The target was nuclear transport factor 2 from the lancelet Branchiostoma, a member of a protein family known for carrying Ran into the nucleus. The site was a mostly helical surface, where aromatic and aliphatic side chains formed a hydrophobic patch with a polar rim.

Target sequence: MNPQFDQVGRQFVEFYYKVFDENRSGLAPLYRQPSMMTFEGVQLIGAEAIMQKLIALPFQKVQHVVTTVDCQPMLDGGVLVMVVGQLKTDDDPPHGFSQTFVLKNDGSNWFIFSDLFRLVVHSV

Starting sequence of the 75-residue minibinder: SDDDDDDKDFEDFLSYLFKIFSDNGLLDKFNEEELKELRKLIRDAYKKGGPSPENREKIYREAINFLFNAYLKKA

Predicted starting complex, target first:
């Protein structure tokens, strides 16, 4: 297990959303062919499909405001990361979101192995 | 000369990338040696692929990957 799991996960979250909110096409090198994204229940496999989804998202301006980050070490040296926060797109009202990542290291470089995204939406 | 124009185009592109990275706080954790390494990576890729928009986008992504892995190693 990676003894730096908490710092690795927190540094990842900071980096990820900085790049996402600035220019999400820059996230391409963080994903690989075996990477899988589940976006609101839709499963996408591979960096190309994942990036096509992110680029096609229907907004021009985006800001993630992270409120909670939880990190856990994995037996293989990976890091499980859970994020909760708010998402503001264009002039729309902000929405709650949760996002879970699994980070893996191939011996030299980190990458996103798993990415699960959910908007937190409740009708009252 | 042609070399001078190419150097200016590259320096403008390099300055543009570093301004984006700096303004977004992506360079805050890096020392001069690491920044020199990043500059070399960008210069080598620019010389190899030239000034096309496609290669500039590729270079941006390569720089992001460099910053990403270096950022996580500073934990």
């Amino acid at each position: 297990m990676n003894p730096q799991f908490d710092q690795v996960g927190r540094q990842f979250v900071e980096f990820y959303y900085k790049v996402f909110d600035e220019n999400r096409s820059g996230l391409a090198p963080l994903y690989r062919q075996p990477s899988m994204m589940t976006f609101e229940g839709v499963q996408l496999i591979g960096a190309e499909a994942i990036m096509q989804k992110l680029i096609a998202l229907p907004f021009q301006k985006v800001q993630h405001v992270v409120t909670t980050v939880d990190c856990q070490p994995m037996l293989d040296g990976g890091v499980l990361v859970m994020v909760v926060g708010q998402l503001k797109t264009d002039d729309d009202p902000p929405h709650g979101f949760s996002q879970t990542f699994v980070l893996k290291n191939d011996g030299s470089n980190w990458f996103i192995f798993s990415d699960l995204f959910r908007l937190v939406v409740h009708s009252v | 000369s042609d070399d001078d124009d190419d150097d200016k185009d590259f320096e403008d592109f390099l300055s543009y990338l570093f301004k984006i990275f700096s303004d977004n706080g992506l360079l805050d954790k890096f020392n001069e040696e690491e920044l020199k390494e990043l500059r070399k990576l960008i210069r080598d890729a620019y010389k190899k692929g030239g000034p096309s928009p496609e290669n500039r986008e590729k270079i941006y992504r390569e720089a992001i990957n460099f910053l990403f892995n270096a950022y996580l190693k500073k934990a």

Structures and outcomes were computed, not measured, with each change judged by how a predictive model rated the interface.

The binder's third helix lay across target residues V8, F12, F15, V19, L30 and W110, while its first helix and the following loop met the target near K18 and E22. Each round modified the baseline, meaning the best design so far.

In round 1, the binder change K29H was expected to enhance affinity. K29, in the loop, had rested against target Q11, whereas histidine made no lasting contact. Elsewhere, binder Y60 gained a hydrogen bond to the backbone of target N23 and binder I64 reached target G26, although binder N69 lost its bond to the backbone of target W110. The benefit may therefore have been indirect. K29H entered the baseline.

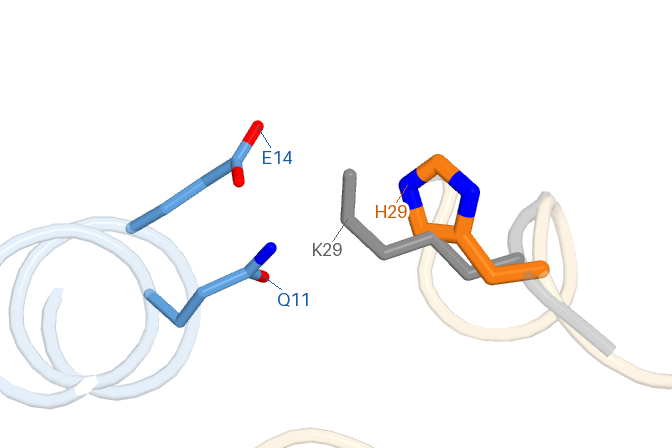
K29H near target Q11 and E14, with the old side chain in gray, the new one in orange and target residues in blue. Only one of the repeated predictions is pictured each time, with dashes for its possible hydrogen bonds; only those that persist from model to model count as bonds in the text.

Round 2 tried L67I, which was expected to reduce affinity sharply. Both side chains lay against target F15 from the third helix, so the contacts did little to explain the loss. Isoleucine branches next to the backbone and may have fitted this helical position less comfortably.

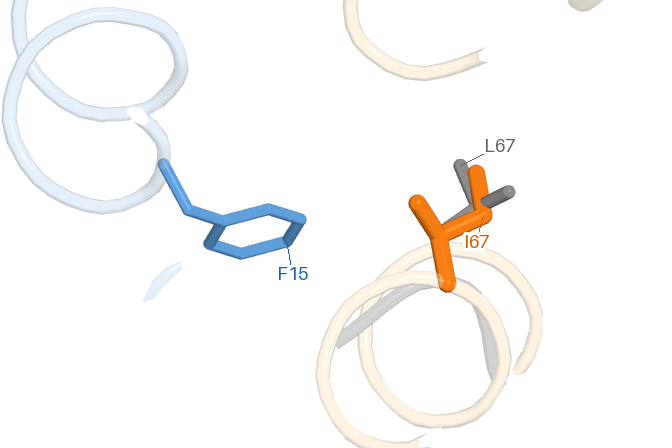
L67I beside target F15.

Round 3 combined N24H and N69T, and predicted affinity fell steeply. In the first helix, H24 stayed against target E22 but lost the backbone hydrogen bond to target K18. In the third, T69 formed a hydrogen bond with target N109. Binder Y60 also lost its bond to target N23, and neither change could be blamed alone.

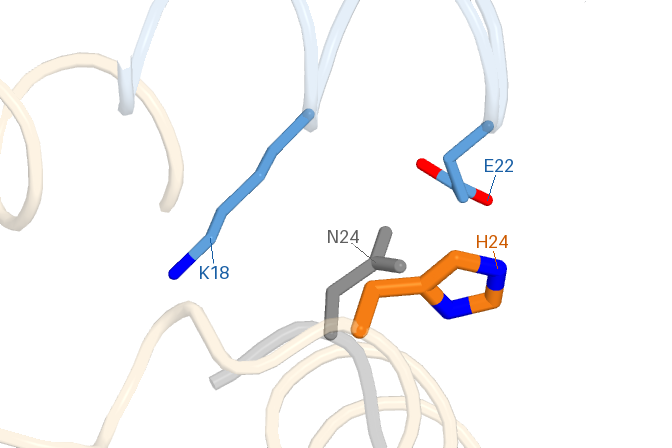
N24H with target K18 and E22.

F68L and A75L, in round 4, were expected to reduce affinity. Binder F68 had nestled among target F12, F15, L30 and W110, and the smaller leucine no longer reached W110. At the binder's C terminus, L75 added contacts with target Q4 and Q11. One reading was that extra contact at the edge could not repay poorer filling of the center.

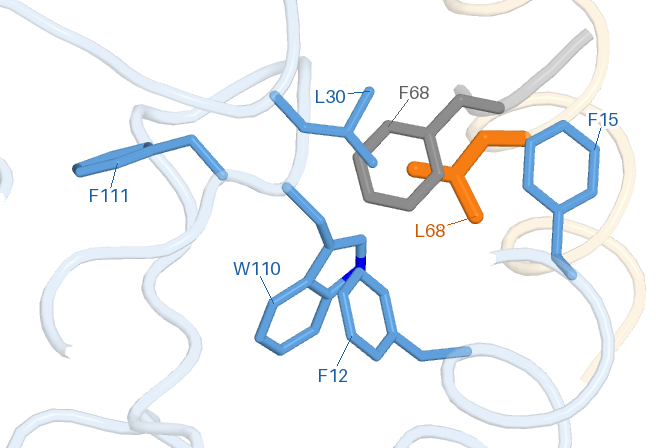
F68L among target F12, F15, L30, W110 and F111.

Round 5 introduced I64F, with a large expected reduction in affinity. The isoleucine had fitted against target F15, V19 and G26; the phenylalanine kept F15 but otherwise lay against P29 and L30. Binder I20, L26 and E57 lost contacts too, suggesting that the bulky ring disturbed the seating of the binder.

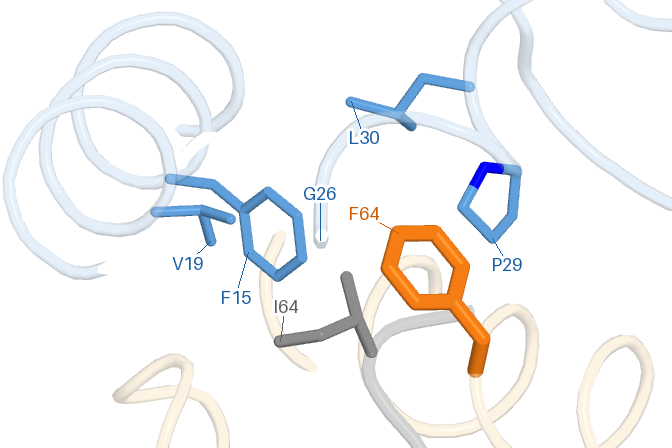
I64F with target F15, V19, G26, P29 and L30.

In round 6, N24A together with Y71W was expected to reduce affinity. A24 lacked the backbone hydrogen bond to target K18. In the third helix, W71 exchanged tyrosine's hydrogen bond to target E14 for broader packing over Q11, E14, F15 and K18. Binder E57 and Y60 also lost their hydrogen bonds to the target, and the effects of the two changes could not be separated.

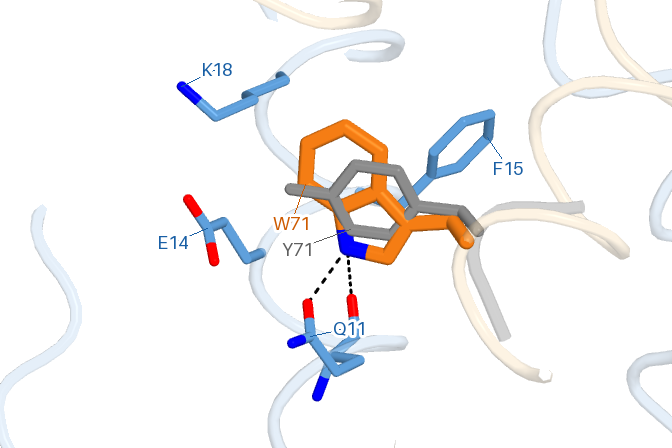
Y71W against target Q11, E14, F15 and K18.

Round 7 paired G25M with Y60N and greatly reduced predicted affinity. Binder Y60 had lain against target N23 and G26, but asparagine only grazed P29, while M25 in the loop found no steady partner. Hydrogen bonds to target S25 disappeared as well. Removing the ring, restricting a flexible glycine position, or both could have been responsible.

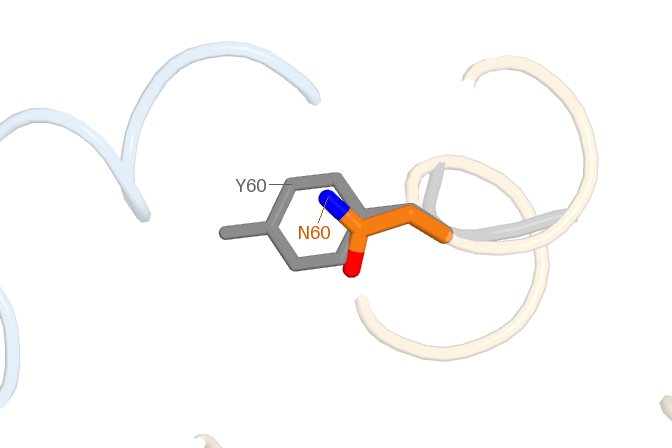
Y60N, with the old binder laid onto the new pose and no target residue near enough to draw.

R61Q, in round 8, was expected to leave affinity about the same. Glutamine preserved the hydrogen bond to the backbone of target S25 and the contact with P29, though not that with A28. Arginine's positive charge thus seemed dispensable, but the baseline retained R61.

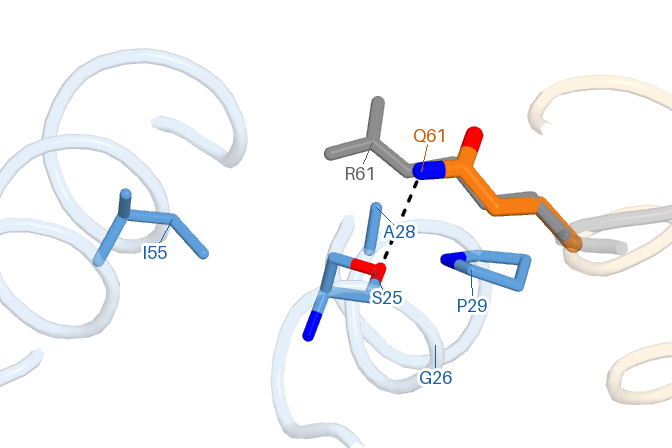
R61Q near target S25, G26, A28, P29 and I55.

Round 9 brought N24L and F68Y, a pair expected to reduce affinity. L24 kept the backbone hydrogen bond to target K18, and Y68 kept its hydrophobic neighbors while adding a bond to the backbone of target W110. The cost of burying a hydroxyl may have outweighed that bond, although N24L or the packing lost by binder L26 and L72 could also have mattered.

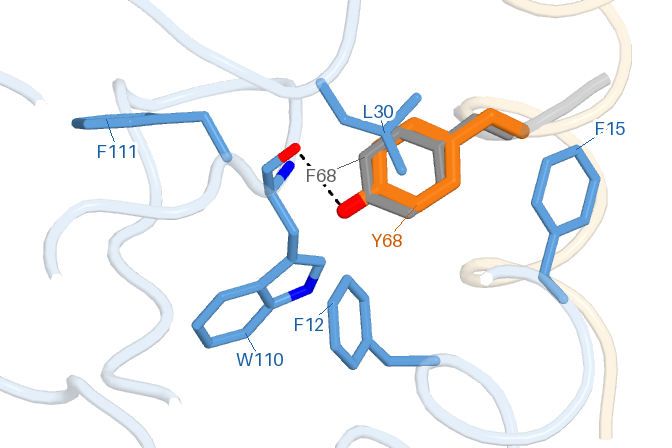
F68Y among target F12, F15, L30, W110 and F111.

With N69L in round 10, expected affinity dropped sharply. Binder N69 had sat against target N109, and the variant could not be placed on the target with confidence. Leucine may have suited this polar rim poorly, but there were no reliable new contacts to support that explanation.

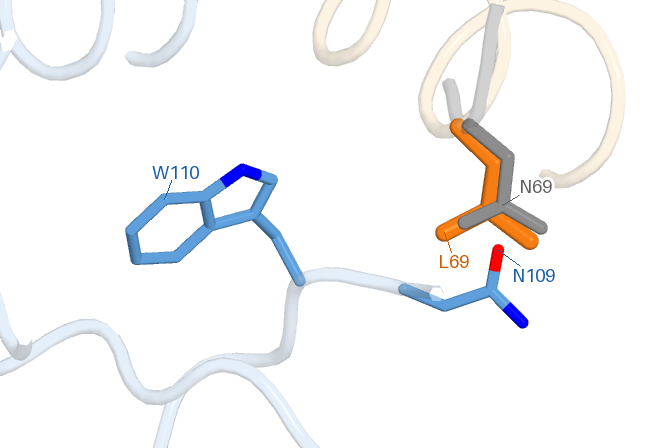
N69L near target N109 and W110, with the variant laid onto the earlier design's pose.

The changes of round 11, E57Q and L72I, were expected to reduce affinity. Binder E57 had formed a hydrogen bond with target S25, which the neutral glutamine merely brushed. I72 retained target V8, F12 and W110 but lost Q11, and binder A75 slipped off target V8. Both ends of the helix's contact surface appeared to have loosened.

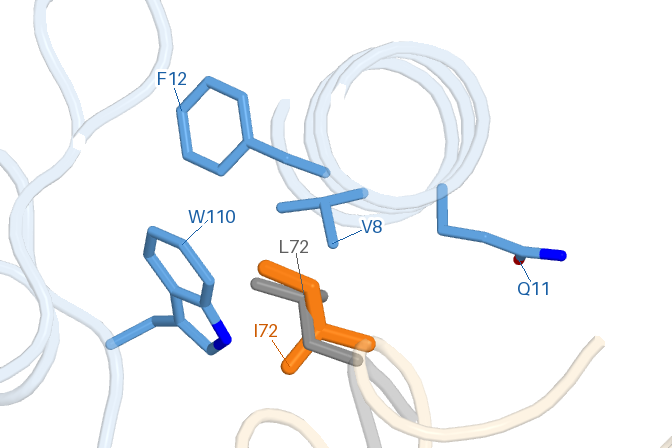
L72I with target V8, Q11, F12 and W110.

Round 12 tested N24R with F68V, and a large reduction in affinity was predicted. R24 made a salt bridge with target E22, but V68 touched only target F15, giving up F12, L30 and W110. Binder I64 lost packing too. As in round 4, a gain at the rim apparently could not offset an underfilled center.

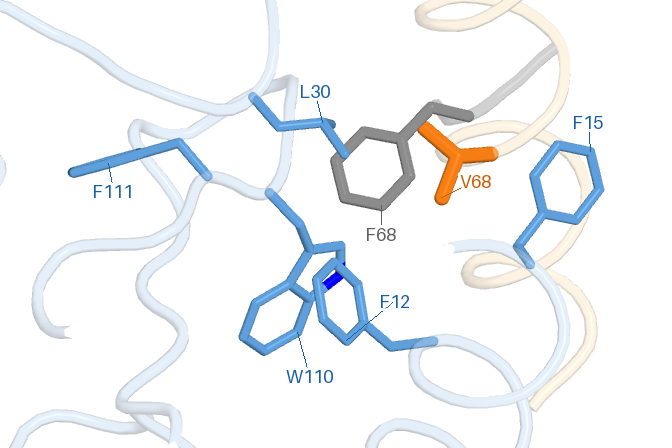
F68V among target F12, F15, L30, W110 and F111.

In round 13, N69Q and Y71W were expected to enhance affinity. Glutamine, one methylene longer than asparagine, stayed against target N109 and formed a hydrogen bond with the backbone of W110. Binder W71 again gave up the bond to target E14 and spread over Q11, E14, F15 and K18; even the polar members of this group offer carbon chains for a broad ring to lie on. Both changes entered the baseline. Since Y71W had also appeared in round 6, where predicted affinity fell, it could not be credited alone.

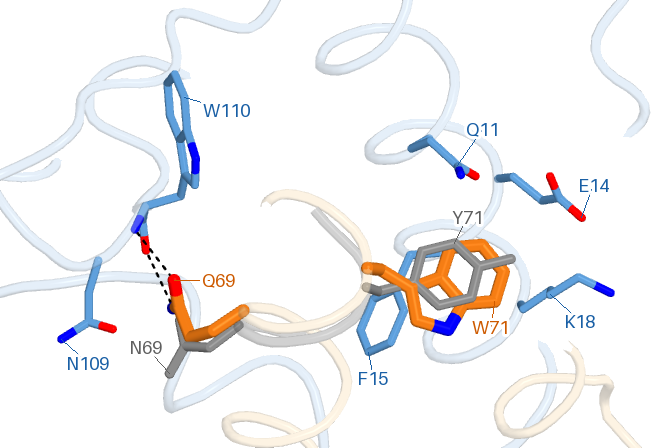
Y71W and N69Q with target Q11, E14, F15, K18, N109 and W110.

Round 14 combined R61Q and I64V, with essentially no expected effect on affinity. Q61 again held the backbone of target S25, and V64 retained target F15, V19 and G26. Unlike the phenylalanine of round 5, a smaller branched side chain seemed to fit. Neither change was carried forward.

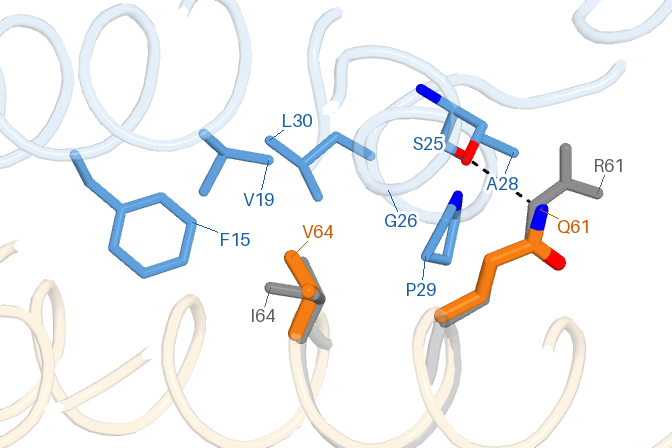
I64V and R61Q near target F15, V19, S25, G26, A28 and P29.

Y60S and K73Q followed in round 15 and were expected to reduce affinity greatly. Serine lost the tyrosine's hold on target N23 and G26, and binder N24 and E57 lost hydrogen bonds. Binder K73 had only skimmed target S108 and N109, whereas Q73 bonded through its backbone to target Q7. The pattern suggested a binder that had shifted toward its C-terminal contacts.

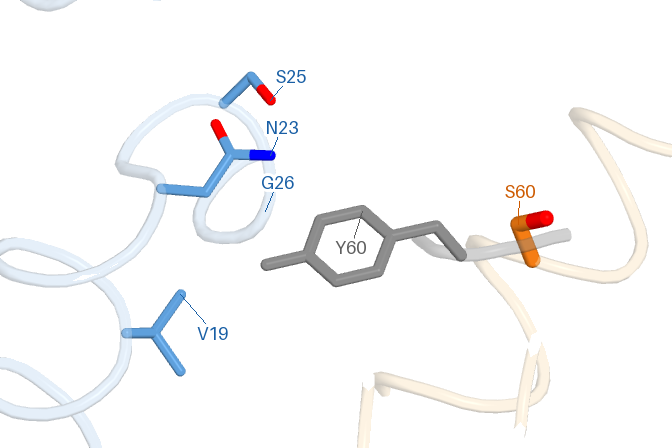
Y60S near target V19, N23, S25 and G26.

Round 16 made the single change A75K, which reduced predicted affinity. The terminal alanine had tucked against target Q7 and V8, while lysine made only glancing contact with Q7 and Q11. A long, charged side chain probably suited the surface at V8 less well than a methyl group, despite new hydrogen bonds from binder W71 and K74.

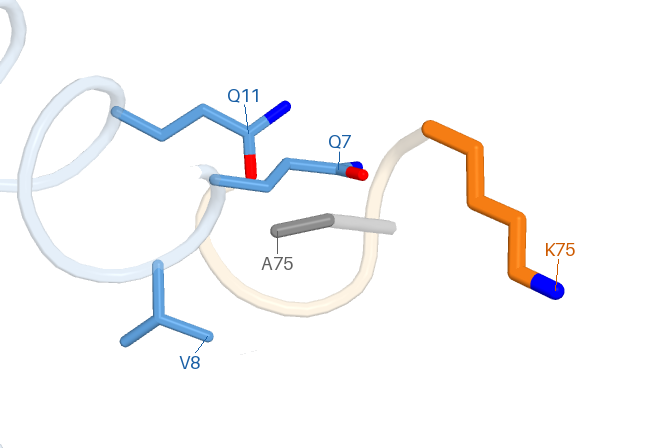
A75K beside target Q7, V8 and Q11.

For Y60T with A75Q, in round 17, the expectation was a steep reduction in affinity. T60 had no stable target contact, Q75 lost the packing against target V8, and binder N24 came away from target K18. This echoed the earlier replacements of Y60, although each had been accompanied by a second change.

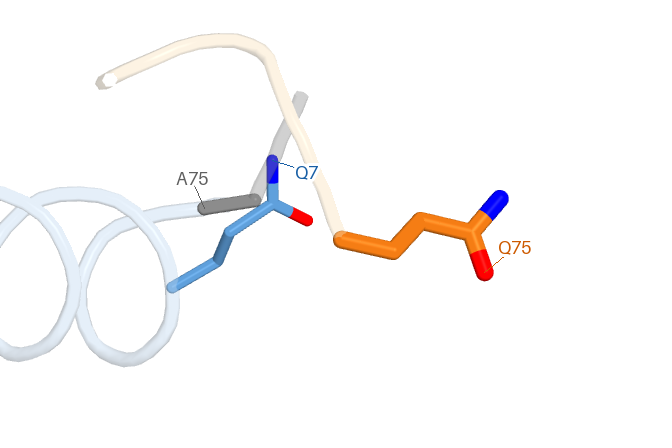
A75Q near target Q7, with the old binder laid onto the new pose.

Round 18 joined L67V to L72D, and expected affinity fell far below the baseline. Binder L67 had touched target F15, and L72 had lain among target V8, Q11, F12 and W110. No dependable pose emerged for the variant. Placing a carboxylate in that largely hydrophobic patch was a plausible cause, but valine also shared the branching of the isoleucine in round 2.

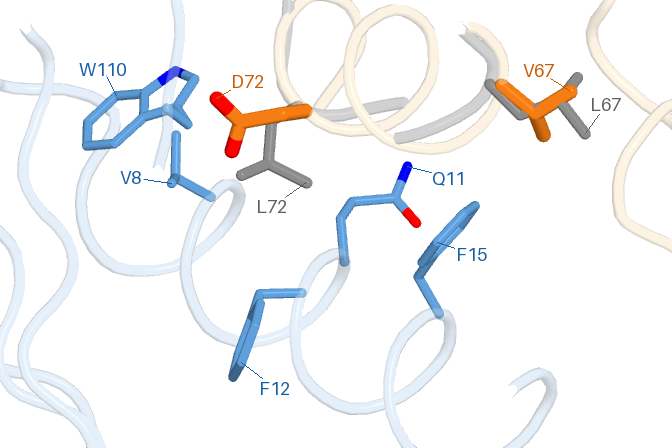
L72D and L67V near target V8, Q11, F12, F15 and W110, with the variant laid onto the earlier design's pose.

The best design was the baseline established in round 13, carrying K29H, N69Q and Y71W. Its interface was predicted with confidence, and its expected affinity was far above that of the starting design.

Final sequence: SDDDDDDKDFEDFLSYLFKIFSDNGLLDHFNEEELKELRKLIRDAYKKGGPSPENREKIYREAINFLFQAWLKKA

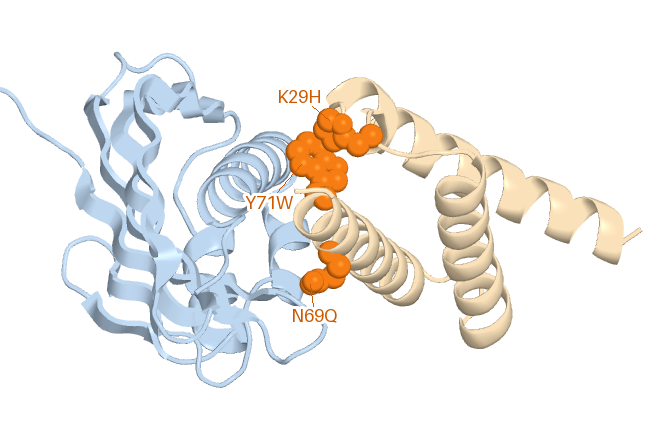
The final complex, with the target in pale blue, the binder in pale orange and side chains that differ from the start as orange spheres.

For this target, the predictions favored a helix with a closely fitted hydrophobic face: isoleucine or valine at binder position 64, leucine at 67 and 72, and phenylalanine at 68 among target F12, F15, L30 and W110. Around that core, they favored binder Y60 against target N23 and G26, hydrogen bonds from positions 57 and 61 to target S25, and the pairing of Q69 at the backbone of target W110 with W71 across target Q11, E14, F15 and K18. Alanine was preferred at the terminus and histidine at loop position 29, and no variant replacing binder N24 beside target K18 improved on its baseline. Designs fared worse when they shrank F68 or Y60, put a ring at 64, branched next to the backbone at 67, placed leucine at 69 or introduced charge at 72 or 75, though several of these lessons rested on paired changes. Added polar contacts at the rim did not restore predicted affinity when central packing was lost.